Engineer: The target is an EthD family reductase from Natrarchaeobius: MYKAVFMLSRAADLTQEEFVEYWETKHAPIATEIPNLERYAICPATDPEKSPHDGMAELAFESEDDLYAALDSDEFGRVQRDAGEFSDPDSVEFMIVDERAQTETDD

The starting nanobody, numbered sequentially along its chain: EVQLVESGGGLVQAGGSLGLSCSASGLTSGFNDLGWYRQAPGKQREFVARISGRGRTNYADTVKGRFTISRDNAKNTVYLQMNSLKPEDTAVYYCSSDFFGYREYWGQGTLVTVSS

Modelled complex:
Amino acid sequence: MYKAVFMLSRAADLTQEEFVEYWETKHAPIATEIPNLERYAICPATDPEKSPHDGMAELAFESEDDLYAALDSDEFGRVQRDAGEFSDPDSVEFMIVDERAQTETDD
Amino acid sequence: EVQLVESGGGLVQAGGSLGLSCSASGLTSGFNDLGWYRQAPGKQREFVARISGRGRTNYADTVKGRFTISRDNAKNTVYLQMNSLKPEDTAVYYCSSDFFGYREYWGQGTLVTVSS
Repeated sequence: MYKAVFMLSRAADLTQEEFVEYWETKHAPIATEIPNLERYAICPATDPEKSPHDGMAELAFESEDDLYAALDSDEFGRVQRDAGEFSDPDSVEFMIVDERAQTETDD
Repeated sequence: EVQLVESGGGLVQAGGSLGLSCSASGLTSGFNDLGWYRQAPGKQREFVARISGRGRTNYADTVKGRFTISRDNAKNTVYLQMNSLKPEDTAVYYCSSDFFGYREYWGQGTLVTVSS
């Protein structure tokens, strides 16, 4: 699968707990509206003090074309706008990856 | 869909000033670098100015001190204030957007003509 991966850190006025709560309850419902999205995972850092970022988001797509179409969507624009409510936009690092599983799963 | 639309081009006398703007629909955050490039007839497109989401700016040497780039992230708009214009500044000016090097978006361009 092809994934858009975001590394992000919480907004300056939020605790880690507030960051995760907003992300899970307010932001994630907006993000799940992105077209062609096969999977969406939020991955809060288990120990932010030891991490370069406070969390990671994974957006998975069947094809690279589906991923690029999602980046161009109005829905993704809304996700980017809402991200400013709980994250520091200057902290964001981004990459597109081709996930190549090295272990067998039934999924 | 991402669309970039330039405005503000026209004819201006040498030594004059002109302001350009570019509206970037479909982009709603400071994730993208916004910029201006220009292409004179028979020349390659050249970099003019760029501004990051945080407001960090970079200019081509040929325009430093005369041109100022700015952005309004709430309006998803980038501006180019051009002062002390010279005939050599005559070109089609293109707005650009760059998403982490993965997607570049371009406007159709606006013509700036500087007469002597």

Analyst: Every structure, and every gain, loss or tie, is a computational estimate rather than a measurement.

Engineer: The first round changes binder Thr28 to Glu in CDR1 and Arg54 to Gly in CDR2. Thr28 rests against target Gly77 and Arg81, and Arg54 forms a salt bridge with target Asp90. What happens to affinity?

Analyst: Predicted affinity increases, making this the parent. Glu28 adds a salt bridge to Arg81. Asp90 now hydrogen-bonds with the binder's Gly54 backbone and Ser52, and touches its Arg56. Binder Phe31 gains a backbone hydrogen bond to target Gln80. Either substitution could be responsible.

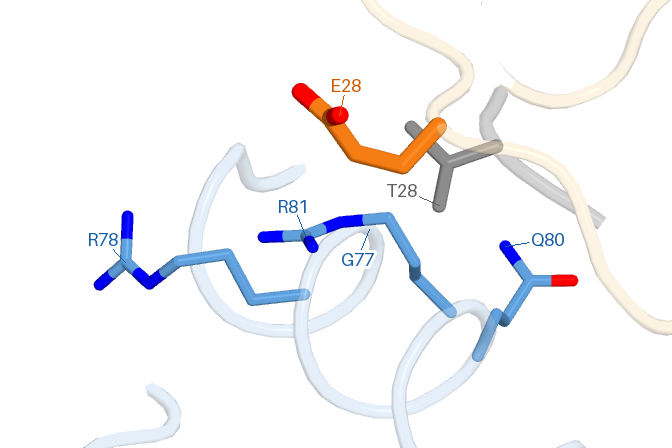
Thr28 to Glu beside target Gly77, Arg78, Gln80 and Arg81, with the old side chain gray, the new one orange and target residues blue. Only one of the repeated predictions is pictured each time, with dashes for its possible hydrogen bonds; a bond that most other predictions lack is treated as absent in the text.

Engineer: Next come binder Arg56 to Val and Tyr102 to Phe. Arg56 pairs with target Asp90. Tyr102, in CDR3, lies against target Tyr68, Phe94, Met95 and Ile96, hydrogen-bonding to the Ile96 backbone. Upgrade or downgrade?

Analyst: A large predicted downgrade, with no reliable pose. A charge and a hydroxyl disappear together, and either loss might matter.

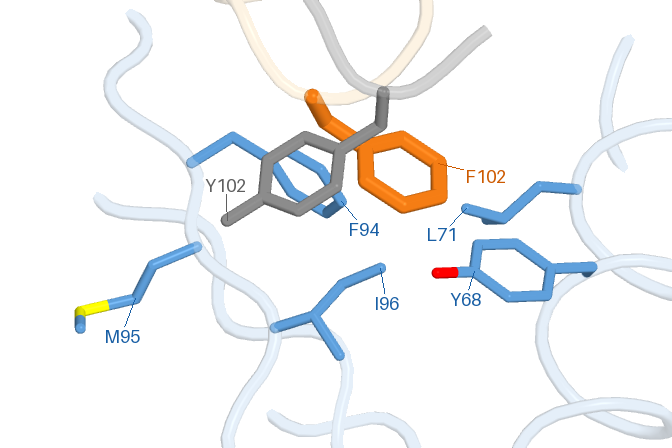
Tyr102 to Phe, with target Tyr68, Leu71, Phe94, Met95 and Ile96.

Engineer: How would you categorise binder Gly55 to Trp? This CDR2 glycine only grazes target Asp90.

Analyst: Affinity-neutral in the predictions, so the parent stays. Tryptophan also scarcely reaches Asp90, suggesting its bulk lies outside the interface.

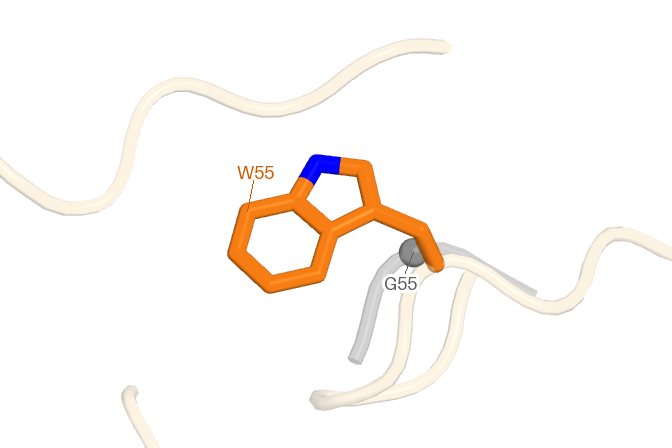
Gly55 to Trp, with no target residue near enough to draw.

Engineer: Binder Phe99, in CDR3, nestles against target Phe6, Leu71, Phe76 and Phe94. What does Phe99 to Leu do?

Analyst: Predicted affinity falls sharply, and the binder's placement becomes uncertain. Leucine is hydrophobic too, but probably cannot fill this largely aromatic patch as a flat ring does.

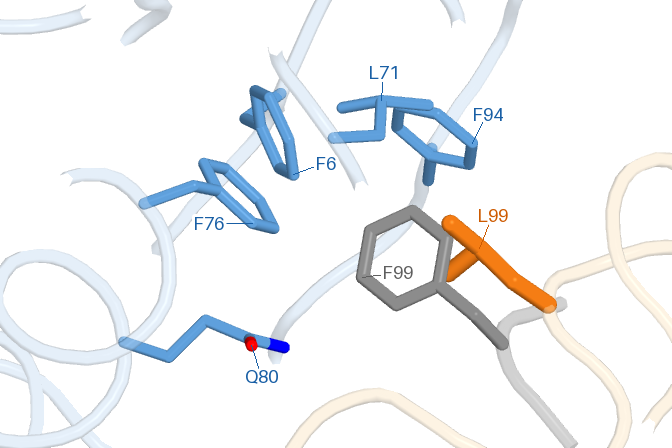
Phe99 to Leu among target Phe6, Leu71, Phe76, Gln80 and Phe94.

Engineer: Is binder Glu28 to Asp an upgrade or a downgrade? Glu28 touches target Gly77 and pairs with Arg81.

Analyst: Neither; a predicted sideways move, and Glu28 stays. Aspartate keeps both contacts, salt bridge included, so the shorter acid apparently reaches well enough.

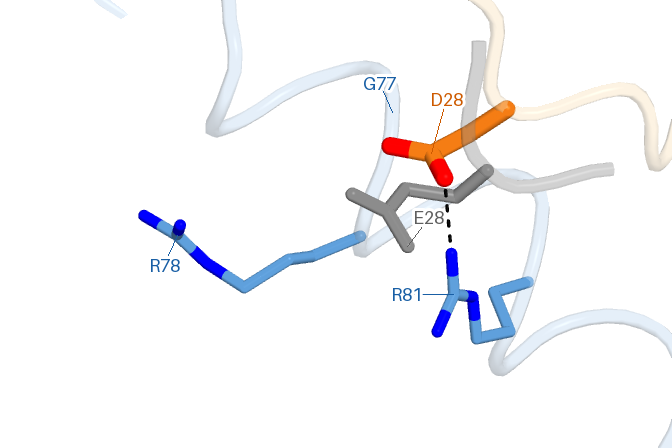
Glu28 to Asp near target Gly77, Arg78 and Arg81.

Engineer: Categorise binder Tyr102 to Thr, replacing the residue that spans target Tyr68 and the Phe94 to Ile96 strand.

Analyst: Strongly affinity-reducing, by prediction, with no dependable pose. Threonine has a hydroxyl, but is likely too short to cover that surface or reach the Ile96 backbone.

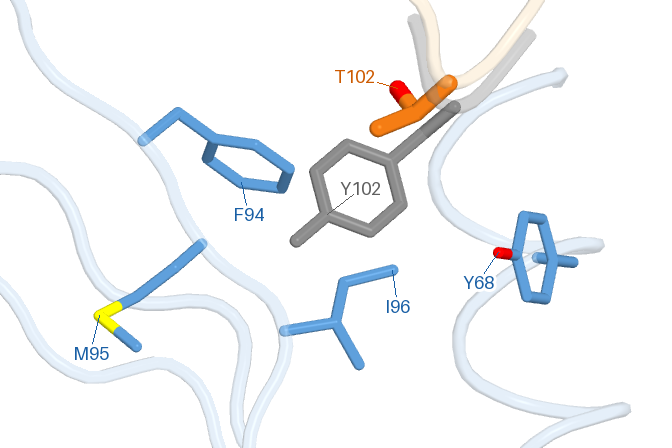
Tyr102 to Thr, laid onto the parent's pose, with target Tyr68, Phe94, Met95 and Ile96.

Engineer: Binder Gly54 hydrogen-bonds through its backbone to target Asp90. What is the effect of Gly54 to Glu?

Analyst: Affinity is expected to decrease. Glutamate sits against Asp90, and the two negative charges probably repel. The hydrogen bonds from binder positions 52 and 54 go, while binder Phe31 loses its contact with target Phe6 and its bond to Gln80.

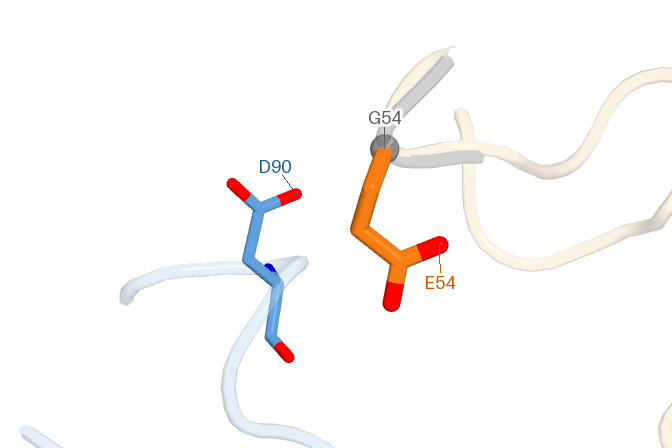
Gly54 to Glu beside target Asp90, with the old binder laid onto the new pose.

Engineer: And binder Phe99 to Tyr, in the patch formed by target Phe6, Leu71, Phe76 and Phe94? Upgrade or downgrade?

Analyst: A predicted downgrade, though milder than leucine, and the pose is uncertain. The ring survives, but its hydroxyl may be crowded or lack a partner in these oily surroundings.

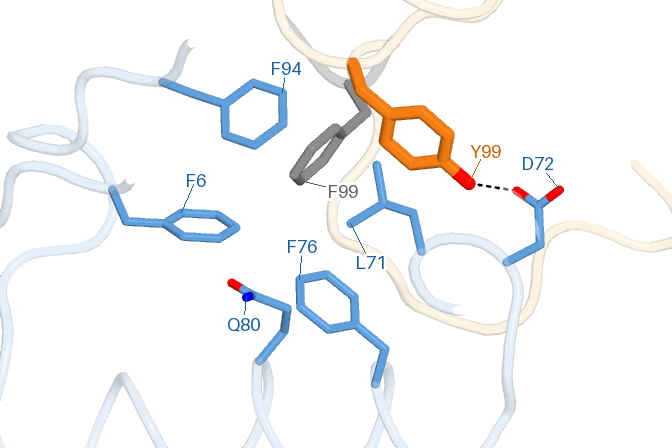
Phe99 to Tyr among target Phe6, Leu71, Asp72, Phe76, Gln80 and Phe94.

Engineer: Binder Phe100, also in CDR3, leans on target Val92 and Phe94. Which category fits Phe100 to Met?

Analyst: Heavily affinity-reducing in the predictions, leaving no trustworthy pose. A flexible chain presumably covers this strand less well than a rigid ring.

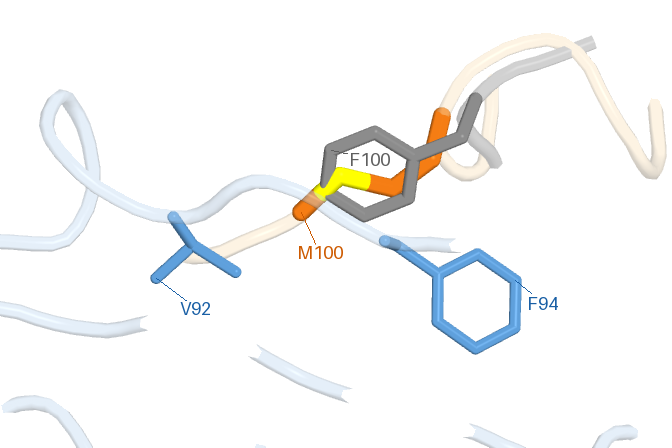
Phe100 to Met beside target Val92 and Phe94.

Engineer: Evaluate binder Tyr102 to Val, where the tyrosine contacts target Tyr68, Phe94, Met95 and Ile96.

Analyst: Computed affinity drops steeply, without a convincing pose. Valine resembles threonine in shape but is nonpolar, so a small branched residue seems inadequate whatever its polarity.

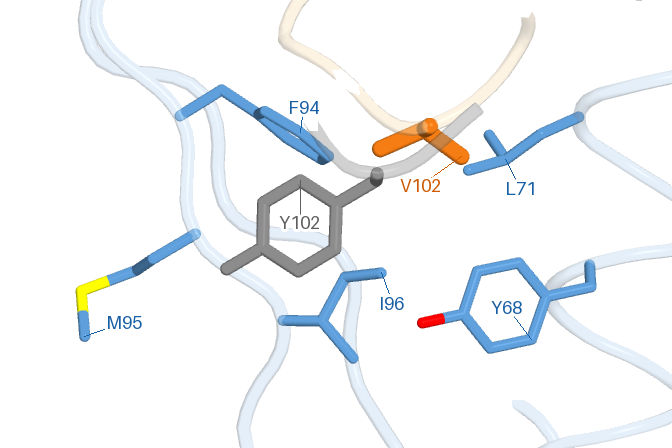
Tyr102 to Val, with target Tyr68, Leu71, Phe94, Met95 and Ile96.

Engineer: Is binder Tyr102 to Ser, against those same target residues, an upgrade or a downgrade?

Analyst: A large predicted downgrade, again with no settled placement. As with threonine, a hydroxyl without the ring's reach and surface appears insufficient. Tyr102 stays.

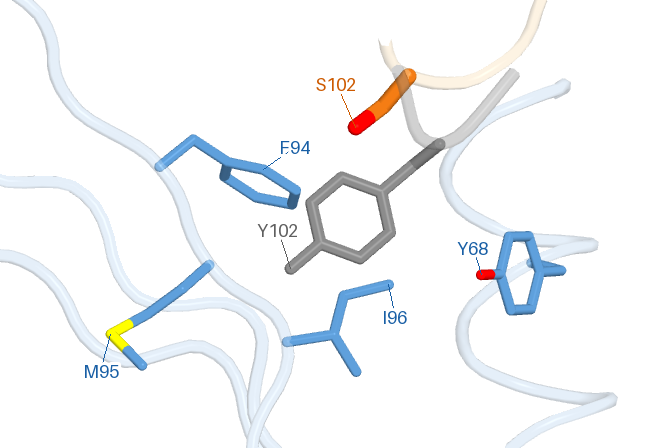
Tyr102 to Ser, laid onto the parent's pose, with target Tyr68, Phe94, Met95 and Ile96.

Engineer: Binder Gly30, in CDR1, just brushes target Gln80 and Pro89. Categorise Gly30 to Leu.

Analyst: Predicted to be affinity-enhancing, and it becomes the parent. Leucine lies against both residues, and the binder's backbone at positions 28 and 30 now hydrogen-bonds to Gln80. The side chain probably fills space that glycine leaves empty.

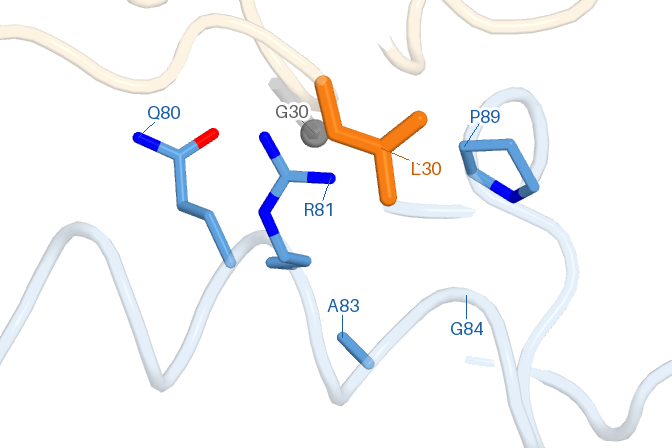
Gly30 to Leu near target Gln80, Arg81, Ala83, Gly84 and Pro89.

Engineer: Now binder Glu28 to Asp with Phe100 to Tyr. Glu28 contacts target Gly77, Gln80 and Arg81, while Phe100 covers target Val92 and Phe94. How does affinity respond?

Analyst: Predicted affinity decreases. Asp28 keeps the salt bridge, but both new backbone bonds to Gln80 vanish, and Tyr100 touches only Phe94. Aspartate's earlier tie casts suspicion on the tyrosine, though the parent has changed since, so the blame is uncertain.

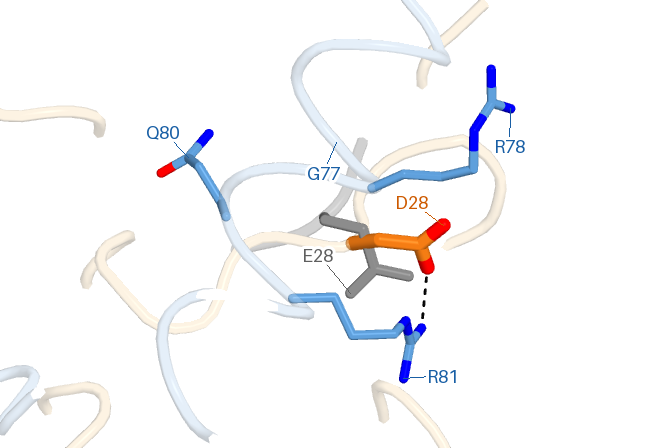
Glu28 to Asp, with target Gly77, Arg78, Gln80 and Arg81.

Engineer: Binder Ser29, in CDR1, makes only glancing contact with target Gln80. Is Ser29 to Arg an upgrade or a downgrade?

Analyst: A large predicted upgrade, and the new parent. Arginine lies along target Gly77 and Gln80 and hydrogen-bonds to the backbone of Leu71, Asp72 and Ser73. Its long side chain likely anchors the loop on carbonyls exposed at a helix end. Binder Leu27 and Leu30 gain contact with target Arg81, although Glu28 lets go of Gly77 and Gln80.

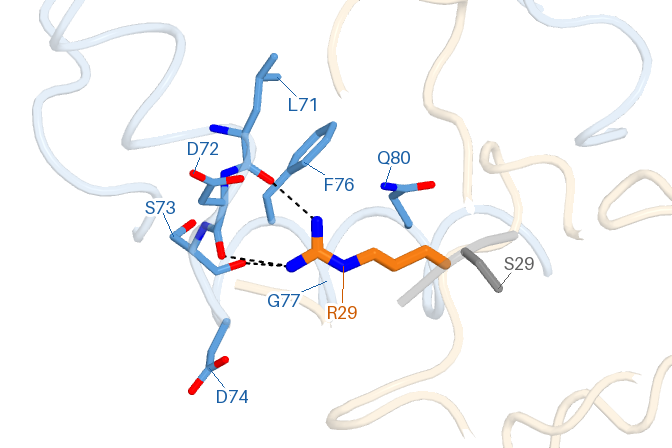
Ser29 to Arg, with target Leu71, Asp72, Ser73, Asp74, Phe76, Gly77 and Gln80.

Engineer: Binder Leu27, in the same loop, rests on target Arg78 and Arg81. How do you classify Leu27 to Ala?

Analyst: Affinity-enhancing, by prediction, so it carries forward. Alanine keeps both contacts and adds target Gly77, while binder Glu28 gains a backbone-to-backbone hydrogen bond with Arg81. The smaller residue may let the loop settle closer to the helix.

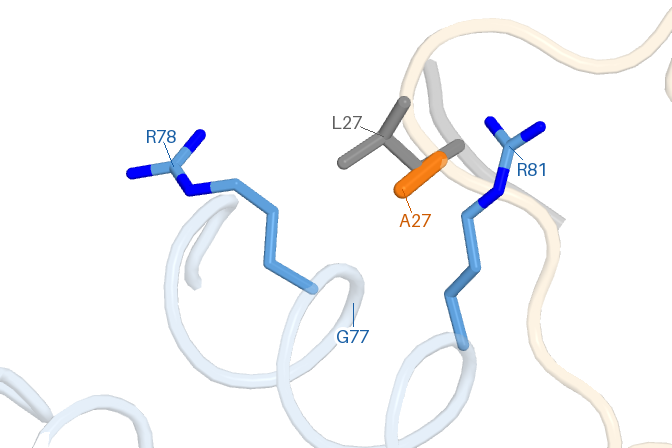
Leu27 to Ala beside target Gly77, Arg78 and Arg81.

Engineer: Consider binder Phe31 to Leu with Gly53 to Ile. Phe31 touches target Phe6, Gln80, Ala83, Pro89 and Val92, and its backbone bonds to Gln80. Gly53, in CDR2, skims target Pro89 and Asp90. What is the effect?

Analyst: Predicted affinity decreases greatly. Ile53 meets Pro89, but Leu31 hardly reaches even Gln80, and binder Ala27 loses target Gly77 and Arg78. The missing ring is a plausible cause, as is crowding by isoleucine; this round cannot separate them.

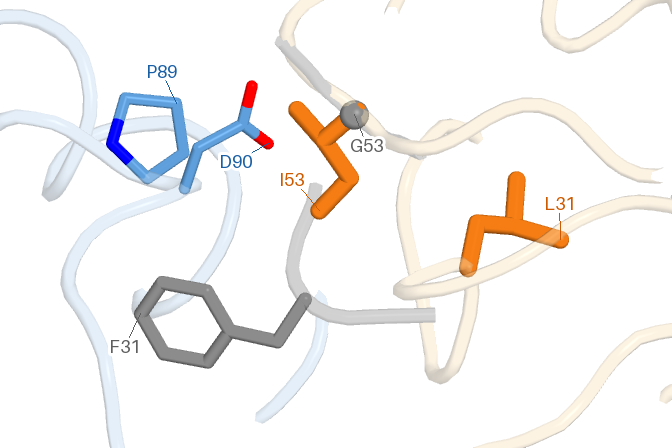
Phe31 to Leu and Gly53 to Ile near target Pro89 and Asp90, with the old binder laid onto the new pose.

Engineer: Which design comes out best overall?

Analyst: The one carrying Leu27 to Ala, Thr28 to Glu, Ser29 to Arg, Gly30 to Leu and Arg54 to Gly. It is predicted to bind far better than the start, with a confidently modelled interface: EVQLVESGGGLVQAGGSLGLSCSASGAERLFNDLGWYRQAPGKQREFVARISGGGRTNYADTVKGRFTISRDNAKNTVYLQMNSLKPEDTAVYYCSSDFFGYREYWGQGTLVTVSS

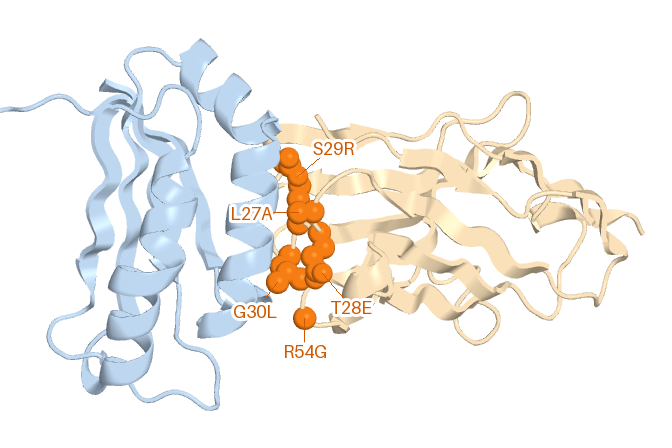
The whole final complex, with the target pale blue, the binder pale orange and side chains that differ from the start as orange spheres.

Engineer: What does this target want from a binder?

Analyst: The predictions favor aromatic rings on its hydrophobic surface: binder Phe99 among target Phe6, Leu71, Phe76 and Phe94, Phe100 over Val92 and Phe94, and Tyr102 bonding to the Ile96 backbone. Binder Phe31 also makes broad contact, though it is never changed alone.

Along the target helix bearing Gln80, they favor a small residue at binder position 27, an acid at 28 facing target Arg81, leucine at 30 and especially arginine at 29, reaching the target backbone. Target Asp90 is met by hydrogen bonds from binder Ser52 and Gly54 and a salt bridge from Arg56, while binder Arg103 and Tyr105 engage target Asp72.

Bulk at binder position 55 brings no predicted benefit. The predictions argue against an acid at 54, an added hydroxyl at 99 and possibly 100, and trading the rings at 99, 100 or 102 for smaller or more flexible side chains.